# Mutations in an antibody Fv against a TfoX N-terminal domain-containing protein

The target was a TfoX N-terminal domain-containing protein from Bacteroidota.

Target sequence: MAYDEELAQRIREYLVEFPELDIVEKKMFRGLTFLVNEKMCIGASGNELMIRFAPLLHEKLCEQNGFRPMIAEGKEYKGYGYINPDYIKTNKQLTNWLDIALQFNKEITSQKKR

Starting Fv, numbered sequentially along each chain: VH: QVQLQQSGPRLVRPSQTLSLTCAISGDSDSSKDEDWSWIRQSPSRGLEWLGRTYGSESGDNDYAVSVKSRITVNPDTSRNQFTLQLNSVTPEDTALYYCARSIPGIIEKTIWGQGTLVTVSS VL: QSALTQPASVSGSPGQSITISCTGTSSDFRYLSLVSWYQQHPDKAPKVLLYEVDIRPSGVSSRFSGSKSGNTASLTISGLQAEDQADYHCSSLIDIDIEVFGGGTKLTVL

The two are predicted to dock like this:
């Protein structure tokens, strides 16, 4: 499995800003996956960014340039998607996508406390 | 919906090759995000993942260390199926064999075949 | 040899709660990560009860809950019912999307 090491490093550099998060890297999803608080969150697959996000955002994210949903069983699988490298060239572009993933991670990590 | 139907012999003699087939039915779209696996279950070892193919030509597969010298998993896209070959079997290979379709990392969407009990005995 | 250790059997009475443990070995770099729990009734394929430690798939009763502390994950079944009598397997997803399983636990509902 291959992934863009430069993208992986950009992700690491952002995640350092969140020292309270328990971050573990694993080779998964045919690339490198960042587990945050025991859950899949962010990945680097080939030259694309992979994110996990709230399924209710599926329709909105599919309207965004550079986003494609994961396909399973011939259908769009809500909750996972990939971002084309041309749309994450700047750190602001990258961190906007990473924040979407981190927000969902926060929701699925803390929903039992409500 | 995708369904998996297994076939193959129920009795195999020691030192022979165990061969099982998993037929894929339903409206499947072989996306790059799916893989096709074999898993077995025995009373002594429980569930044991054996290996998988990604549906490409052979050589892009992953195998469990315990069997990697003896196992081959092959796709057969022309017949919409994939196969398990396990060489040089011994009685310790007696198990219930399952095929499965998975999405790597998303096990809650795994689809299992019905299971095939294979006995390795003289 | 299994990389994950489970008790061979547990039992409980209807209405009680029980907990099944799953412990990874300390001699291996592979963590107890992305833990899943499967329920298996006789003559049927395993069914996912929990994934990613504590997430229930749609349709799985809230009586099933999961947790993890250190190198031990736990499945808790509250309000035991006769239909809960089954085998329970834990698993961990490790590098290259390899799934390793525990030896399984037979739950008897008395």
């Amino acid at each position: 499995m291959a992934y863009d090491e430069e993208l992986a490093q950009r992700i690491r550099e952002y995640l350092v800003e969140f020292p309270e998060l328990d971050i573990v890297e694993k080779k998964m999803f045919r690339g490198l996956t960042f587990l945050v608080n025991e859950k899949m969150c962010i990945g680097a697959s080939g030259n694309e960014l992979m994110i996990r996000f709230a399924p209710l955002l599926h329709e909105k994210l599919c309207e965004q340039n550079g986003f494609r949903p994961m396909i399973a069983e011939g259908k769009e699988y809500k909750g996972y998607g990939y971002i084309n490298p041309d749309y994450i060239k700047t750190n602001k572009q990258l961190t906007n996508w990473l924040d979407i993933a981190l927000q969902f991670n926060k929701e699925i990590t803390s929903q039992k406390k409500r | 919906q995708v369904q998996l139907q297994q076939s193959g012999p129920r009795l195999v003699r020691p030192s022979q090759t165990l061969s099982l087939t998993c037929a894929i039915s339903g409206d499947s779209d072989s996306s790059k995000d799916e893989d096709w696996s074999w898993i077995r279950q025995s009373p002594s070892r429980g569930l044991e993942w054996l290996g998988r193919t990604y549906g490409s030509e052979s050589g892009d597969n992953d195998y469990a260390v315990s069997v990697k010298s003896r196992i081959t998993v092959n796709p057969d896209t022309s017949r919409n199926q994939f196969t398990l070959q396990l060489n040089s079997v011994t009685p310790e290979d007696t198990a219930l064999y399952y095929c499965a379709r998975s999405i790597p990392g998303i096990i809650e969407k795994t689809i299992w075949g019905q299971g095939t009990l294979v006995t390795v005995s003289s | 040899q299994s990389a994950l250790t489970q008790p061979a059997s547990v039992s409980g009475s209807p209405g009680q709660s029980i907990t099944i443990s799953c412990t990874g070995t300390s001699s291996d770099f592979r963590y107890l990560s992305l833990v899943s729990w499967y329920q298996q009734h006789p003559d049927k394929a395993p069914k996912v009860l929990l994934y990613e430690v504590d997430i229930r798939p749609s349709g799985v009763s809230s009586r099933f809950s999961g947790s993890k502390s250190g190198n031990t994950a736990s499945l808790t079944i509250s309000g035991l019912q006769a239909e809960d009598q089954a085998d329970y397997h834990c698993s961990s997803l490790i590098d290259i999307d390899i799934e390793v399983f525990g030896g399984g636990t037979k739950l008897t509902v008395l």

All structures and binding outcomes here are predictions from a modeled interface, not measurements.

## Variant 1: VL Glu52

The first variant had isoleucine in place of VL Glu52. This CDR-L2 glutamate formed a salt bridge with target Arg52, lay against target Lys39 and hydrogen-bonded to that lysine through its own backbone.

The variant was predicted to bind much more weakly than its parent, the starting Fv. No reliable pose emerged, but losing the charge that paired with Arg52 was a plausible cause.

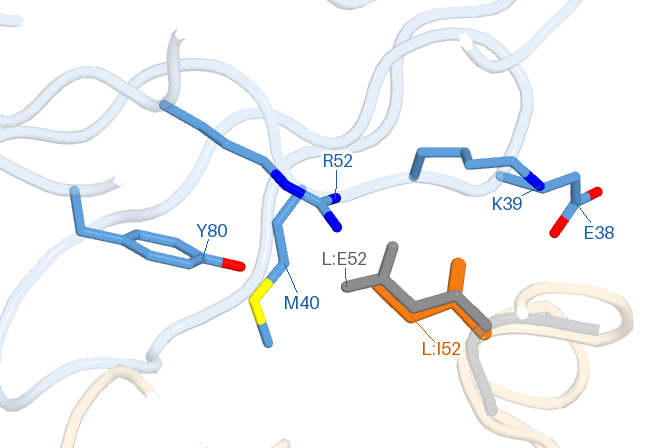
Isoleucine (orange) in place of VL Glu52 (gray), overlaid on the parent's pose, with target Lys39, Met40 and Arg52 in blue. Only one of the repeated predictions is pictured each time, with dashes for its possible hydrogen bonds; a bond that most other predictions lack is treated as absent in the text.

## Variant 2: VL Tyr31

Lysine went in place of VL Tyr31, a CDR-L1 residue that only grazed target Lys26.

This mutation was predicted to strengthen binding, and the variant became the parent. The new lysine had no lasting contact with the target, so the contacts left the gain unexplained.

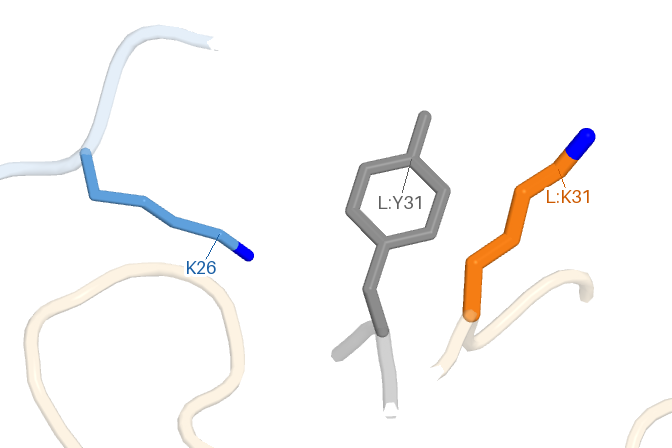
Lysine in place of VL Tyr31, with target Lys26.

## Variant 3: VH Asp33 and Asp35

CDR-H1 received asparagine in place of VH Asp33 and glutamate in place of VH Asp35. Asp33 had brushed target Arg30, Arg68, Met70, Ile71 and Tyr82, while Asp35 had a salt bridge to Arg30.

Predicted binding was about the same, and the parent stayed. Asn33 hydrogen-bonded to target Tyr82 and the Ile71 backbone, whereas Glu35 gave up the salt bridge and merely skimmed target Phe29. Gains and losses may have cancelled.

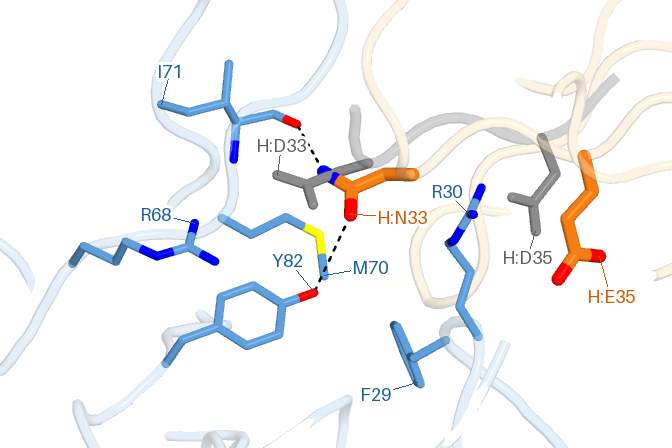
Asparagine in place of VH Asp33 and glutamate in place of VH Asp35, with target Phe29, Arg30, Ile71 and Tyr82.

## Variant 4: VL Glu52

Here lysine stood in place of VL Glu52, which in the parent engaged target Lys39, Arg52 and the Met40 backbone.

The mutation was predicted to be very harmful, and the complex could not be modeled with confidence. Reversing the charge probably turned attraction to Arg52 into repulsion from an already positive patch.

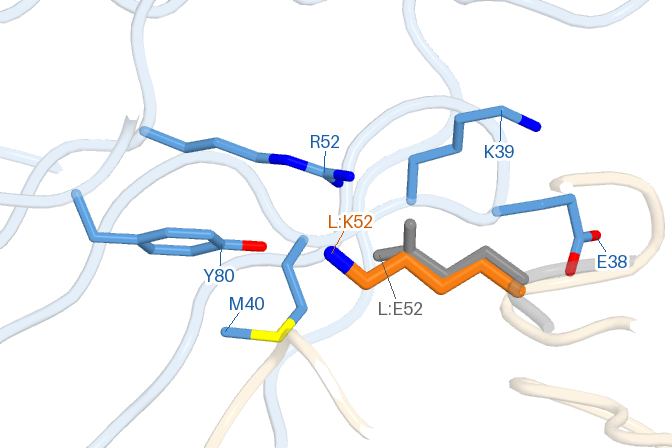
Lysine in place of VL Glu52, overlaid on the parent's pose, with target Lys39, Met40 and Arg52.

## Variant 5: VH Pro104

Glutamate was tried in place of VH Pro104, a CDR-H3 residue resting on target Phe29.

It was predicted to weaken binding. Glu104 reached target Met70 and hydrogen-bonded to target Tyr82, but the backbone of neighboring VH Gly105 lost its hydrogen bond to target Tyr80. Stripping water from a charged group is costly, and these largely nonpolar surroundings probably offered too little in return.

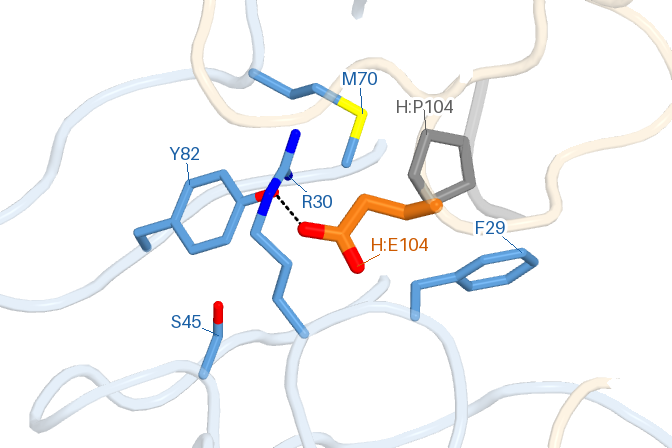
Glutamate in place of VH Pro104, with target Phe29, Met70 and Tyr82.

## Variant 6: VH Asp33

This time asparagine in place of VH Asp33 was the only mutation. The aspartate had sat loosely among target Arg30, Arg68, Met70, Ile71 and Tyr82.

The swap was predicted to be harmless but brought no gain and was not kept. Asn33 lightly touched Met70, Ile71 and Tyr82, without the hydrogen bonds seen in variant 3. The negative charge seemed dispensable in this parent.

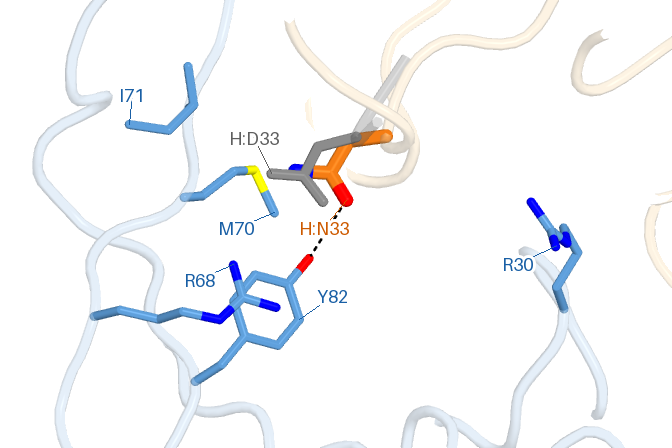
Asparagine in place of VH Asp33, with target Met70, Ile71 and Tyr82.

## Variant 7: VH Pro104

Isoleucine went in place of VH Pro104, whose ring lay against target Phe29.

Predicted binding hardly moved, so the parent was retained. Isoleucine packed against the same phenylalanine. Taken with variant 5, this suggested that nonpolar character mattered more here than proline's rigid ring.

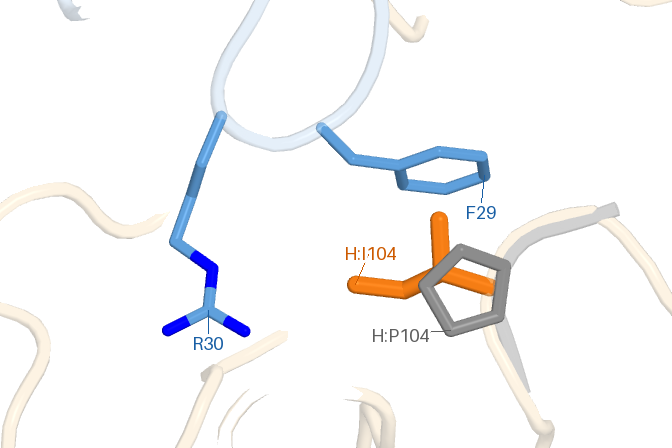
Isoleucine in place of VH Pro104, with target Phe29 and Arg30.

## Variant 8: VH Lys109 and VL Ile96

This variant combined leucine in place of VH Lys109 with glutamine in place of VL Ile96. The CDR-H3 lysine had leaned on target Tyr77, and the CDR-L3 isoleucine had just reached target Lys27.

The pair was predicted to be harmful. Leu109 made no consistent contact, Gln96 only brushed target Lys26 and Lys27, and VH Lys32 lost its backbone hydrogen bond to target Arg30. These losses may have outweighed new packing on target Phe29, though neither mutation could be blamed alone.

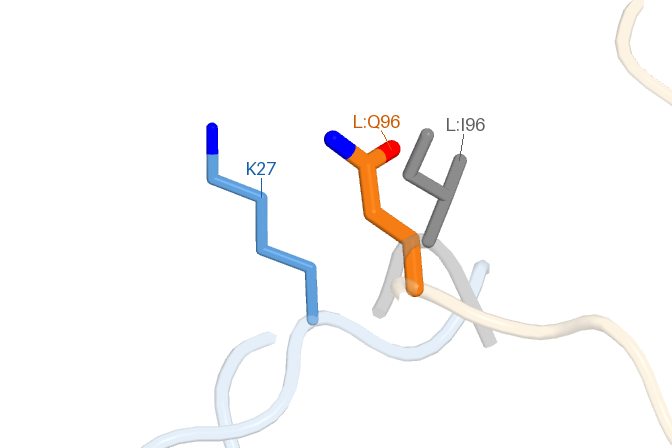
Glutamine in place of VL Ile96, with target Lys27.

## Variant 9: VL Asp54

Serine was put in place of VL Asp54, a CDR-L2 residue salt-bridged to target Lys39.

The resulting Fv was predicted to bind far more weakly. Ser54 scarcely reached Lys39, and added packing elsewhere did not compensate. A short, neutral side chain cannot form an ion pair, which likely explained the drop.

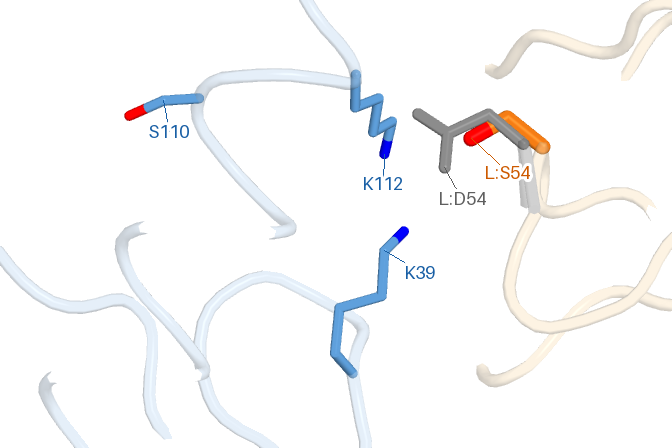
Serine in place of VL Asp54, with target Lys39 and Lys112.

## Variant 10: VL Leu93 and Ile96

CDR-L3 took tyrosine in place of VL Leu93 and aspartate in place of VL Ile96. The leucine had made only glancing contact with target Lys26 and Met28, and the isoleucine with target Lys27.

Together the mutations were predicted to be helpful, and both were carried forward. Tyr93 packed against Met28 and used its backbone to hydrogen-bond to Lys26. Asp96 lay along Lys27 and hydrogen-bonded to that residue's backbone. A larger ring and an acid near the lysines probably suited this strand, but their separate contributions were unknown.

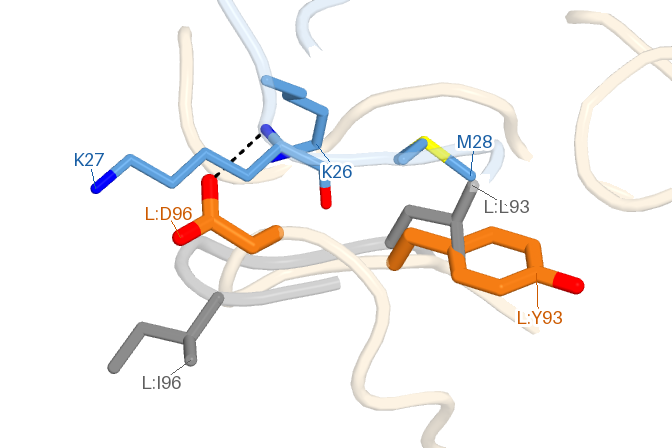
Tyrosine in place of VL Leu93 and aspartate in place of VL Ile96, with target Lys26, Lys27 and Met28.

## Variant 11: VH Asp33 and VL Leu34

The mutations were phenylalanine in place of VH Asp33 and isoleucine in place of VL Leu34. In this parent, Asp33 packed against target Met70 and hydrogen-bonded to target Tyr82 and the Ile71 backbone. Leu34, in CDR-L1, rested on target Met28 and Leu35.

The combination was predicted to weaken binding sharply. Ile34 kept the leucine's contacts, but Phe33 found no stable partner, and nearby VH Ser31 and Glu34 lost hydrogen bonds to the target backbone. The bulky ring may have unsettled CDR-H1, although it was not tested alone.

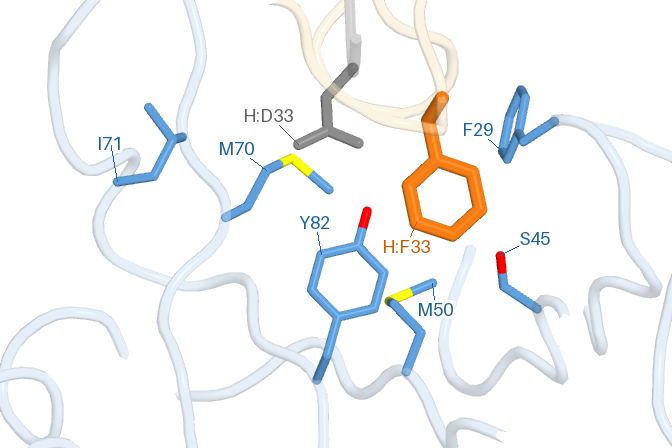
Phenylalanine in place of VH Asp33, with target Met70, Ile71 and Tyr82.

## Variant 12: VL Glu52

Tryptophan went in place of VL Glu52, the partner of target Lys39, Met40 and Arg52.

This Fv was predicted to bind much more weakly, and no trustworthy pose was obtained. The large, neutral ring could not replace the salt bridge and may also have crowded the site.

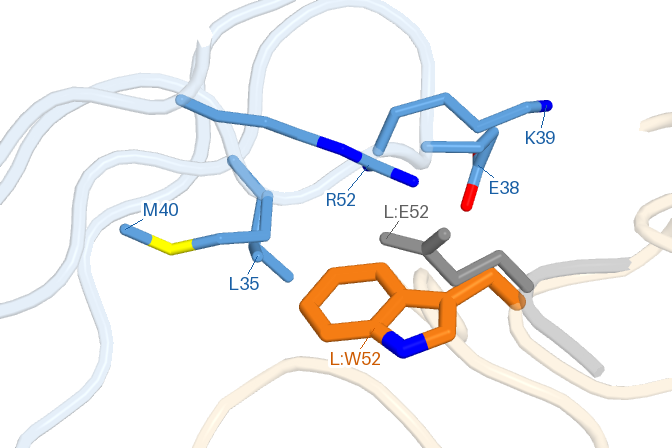
Tryptophan in place of VL Glu52, overlaid on the parent's pose, with target Lys39, Met40 and Arg52.

## Variant 13: VH Ile107

Proline was tried in place of VH Ile107, a CDR-H3 residue packed against target Tyr77.

The variant was predicted to bind more tightly and became the parent. Pro107 itself had no persistent target contact. Elsewhere, VH Ser31 gained packing on target Ile71 and VH Lys32 engaged target Ser45 and Tyr82, while VH Arg101 lost its salt bridge to target Glu73. Proline restricts the backbone, so the benefit may have come indirectly through loop shape.

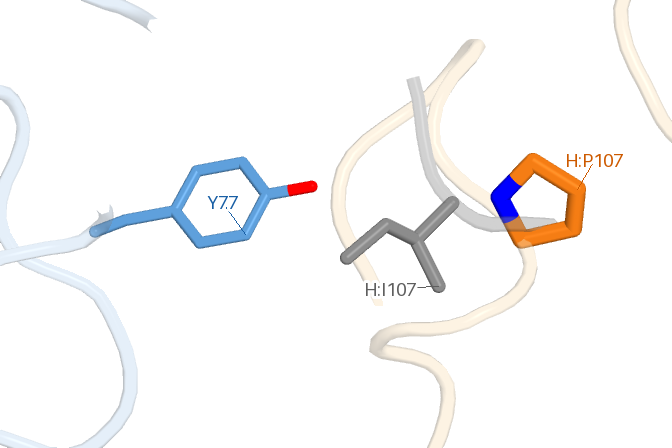
Proline in place of VH Ile107, with target Tyr77.

## Variant 14: VH Asp29 and Ser58

Arginine in place of VH Asp29 came together with aspartate in place of VH Ser58. Asp29, in CDR-H1, had grazed target Gly74, and Ser58, in CDR-H2, had hydrogen-bonded to target Arg30.

The pair was predicted to be harmless, with no advantage, and was left behind. Arg29 likewise only grazed Gly74, and Asp58 held no steady contact. Both positions appeared peripheral.

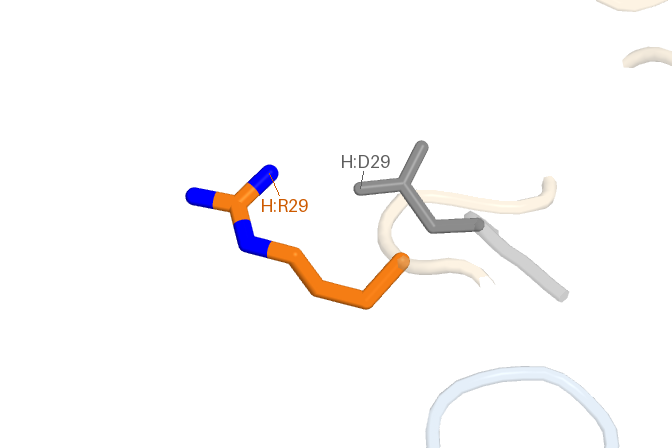
Arginine in place of VH Asp29, with no target residue near enough to draw.

## Variant 15: VH Ser58

Glutamate stood in place of VH Ser58, the serine hydrogen-bonded to target Arg30.

Predicted binding was essentially unchanged, and the parent stayed. Glu58 did not settle against the target, again suggesting that the serine's hydrogen bond contributed little.

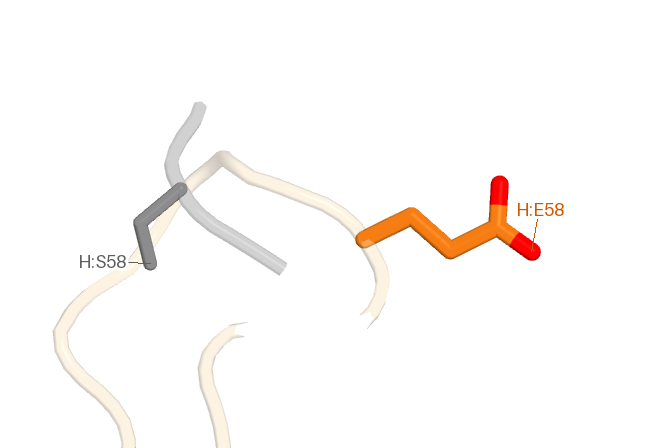
Glutamate in place of VH Ser58, with the parent overlaid on the new pose and no target residue near enough to draw.

## Variant 16: VH Lys109 and VL Glu52

This variant had phenylalanine in place of VH Lys109 and tyrosine in place of VL Glu52. Lys109 had paired with target Glu73 and leaned on target Tyr77, while Glu52 had held target Lys39, Met40 and Arg52.

The mutations were predicted to be very harmful, leaving no dependable pose. The other Glu52 variants suggested that losing the glutamate was enough to explain this, and the phenylalanine's effect remained unresolved.

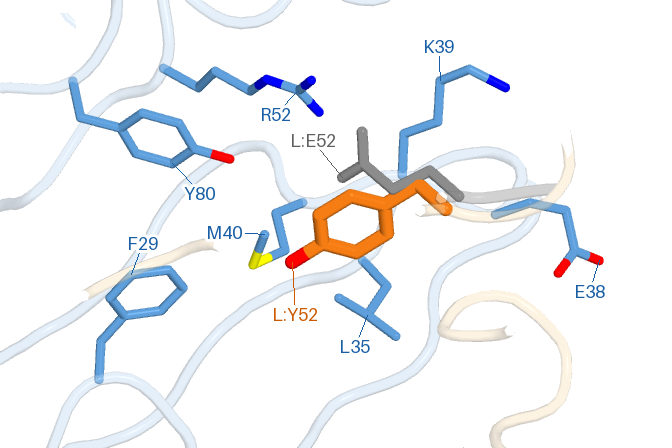
Tyrosine in place of VL Glu52, overlaid on the parent's pose, with target Lys39, Met40 and Arg52.

## The resulting Fv and what the target favors

Variant 13 was the best overall and was predicted to bind much more tightly than the starting Fv, with a confidently modeled interface. It carried lysine in place of VL Tyr31, tyrosine in place of VL Leu93, aspartate in place of VL Ile96 and proline in place of VH Ile107.

Final sequence: VH: QVQLQQSGPRLVRPSQTLSLTCAISGDSDSSKDEDWSWIRQSPSRGLEWLGRTYGSESGDNDYAVSVKSRITVNPDTSRNQFTLQLNSVTPEDTALYYCARSIPGIPEKTIWGQGTLVTVSS VL: QSALTQPASVSGSPGQSITISCTGTSSDFRKLSLVSWYQQHPDKAPKVLLYEVDIRPSGVSSRFSGSKSGNTASLTISGLQAEDQADYHCSSYIDDDIEVFGGGTKLTVL

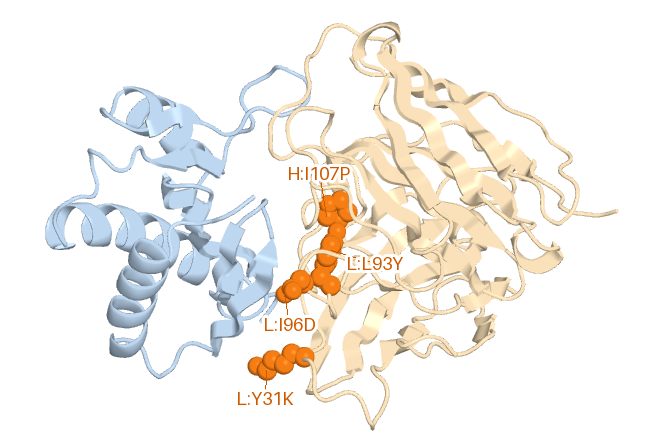
The whole final complex, with the target pale blue, the Fv pale orange and side chains that differ from the start as orange spheres.

Above all, the predictions favored acids in CDR-L2: VL Glu52 facing target Arg52 and Lys39, and VL Asp54 facing target Lys39 and Lys112. Along the target strand from Lys26 to Met28, they favored aromatic VL Tyr93 together with acidic VL Asp96, while nonpolar VL Leu34 also covered Met28.

In VH, Ile103 and Ile106 supplied nonpolar packing around target Phe29, and position 104 accepted proline or isoleucine. A small polar residue suited VH position 33, beside target Met70 and Tyr82. VH Pro107 and VL Lys31 were favored without steady contacts of their own, whereas VH positions 29 and 58 tolerated the changes tried.

The predictions argued against neutral or positive replacements for VL Glu52, removing the charge at VL Asp54, and an acid at VH position 104. More tentatively, since the evidence came from paired mutations, they also disfavored a bulky ring at VH position 33 and a nonpolar replacement for VH Lys109.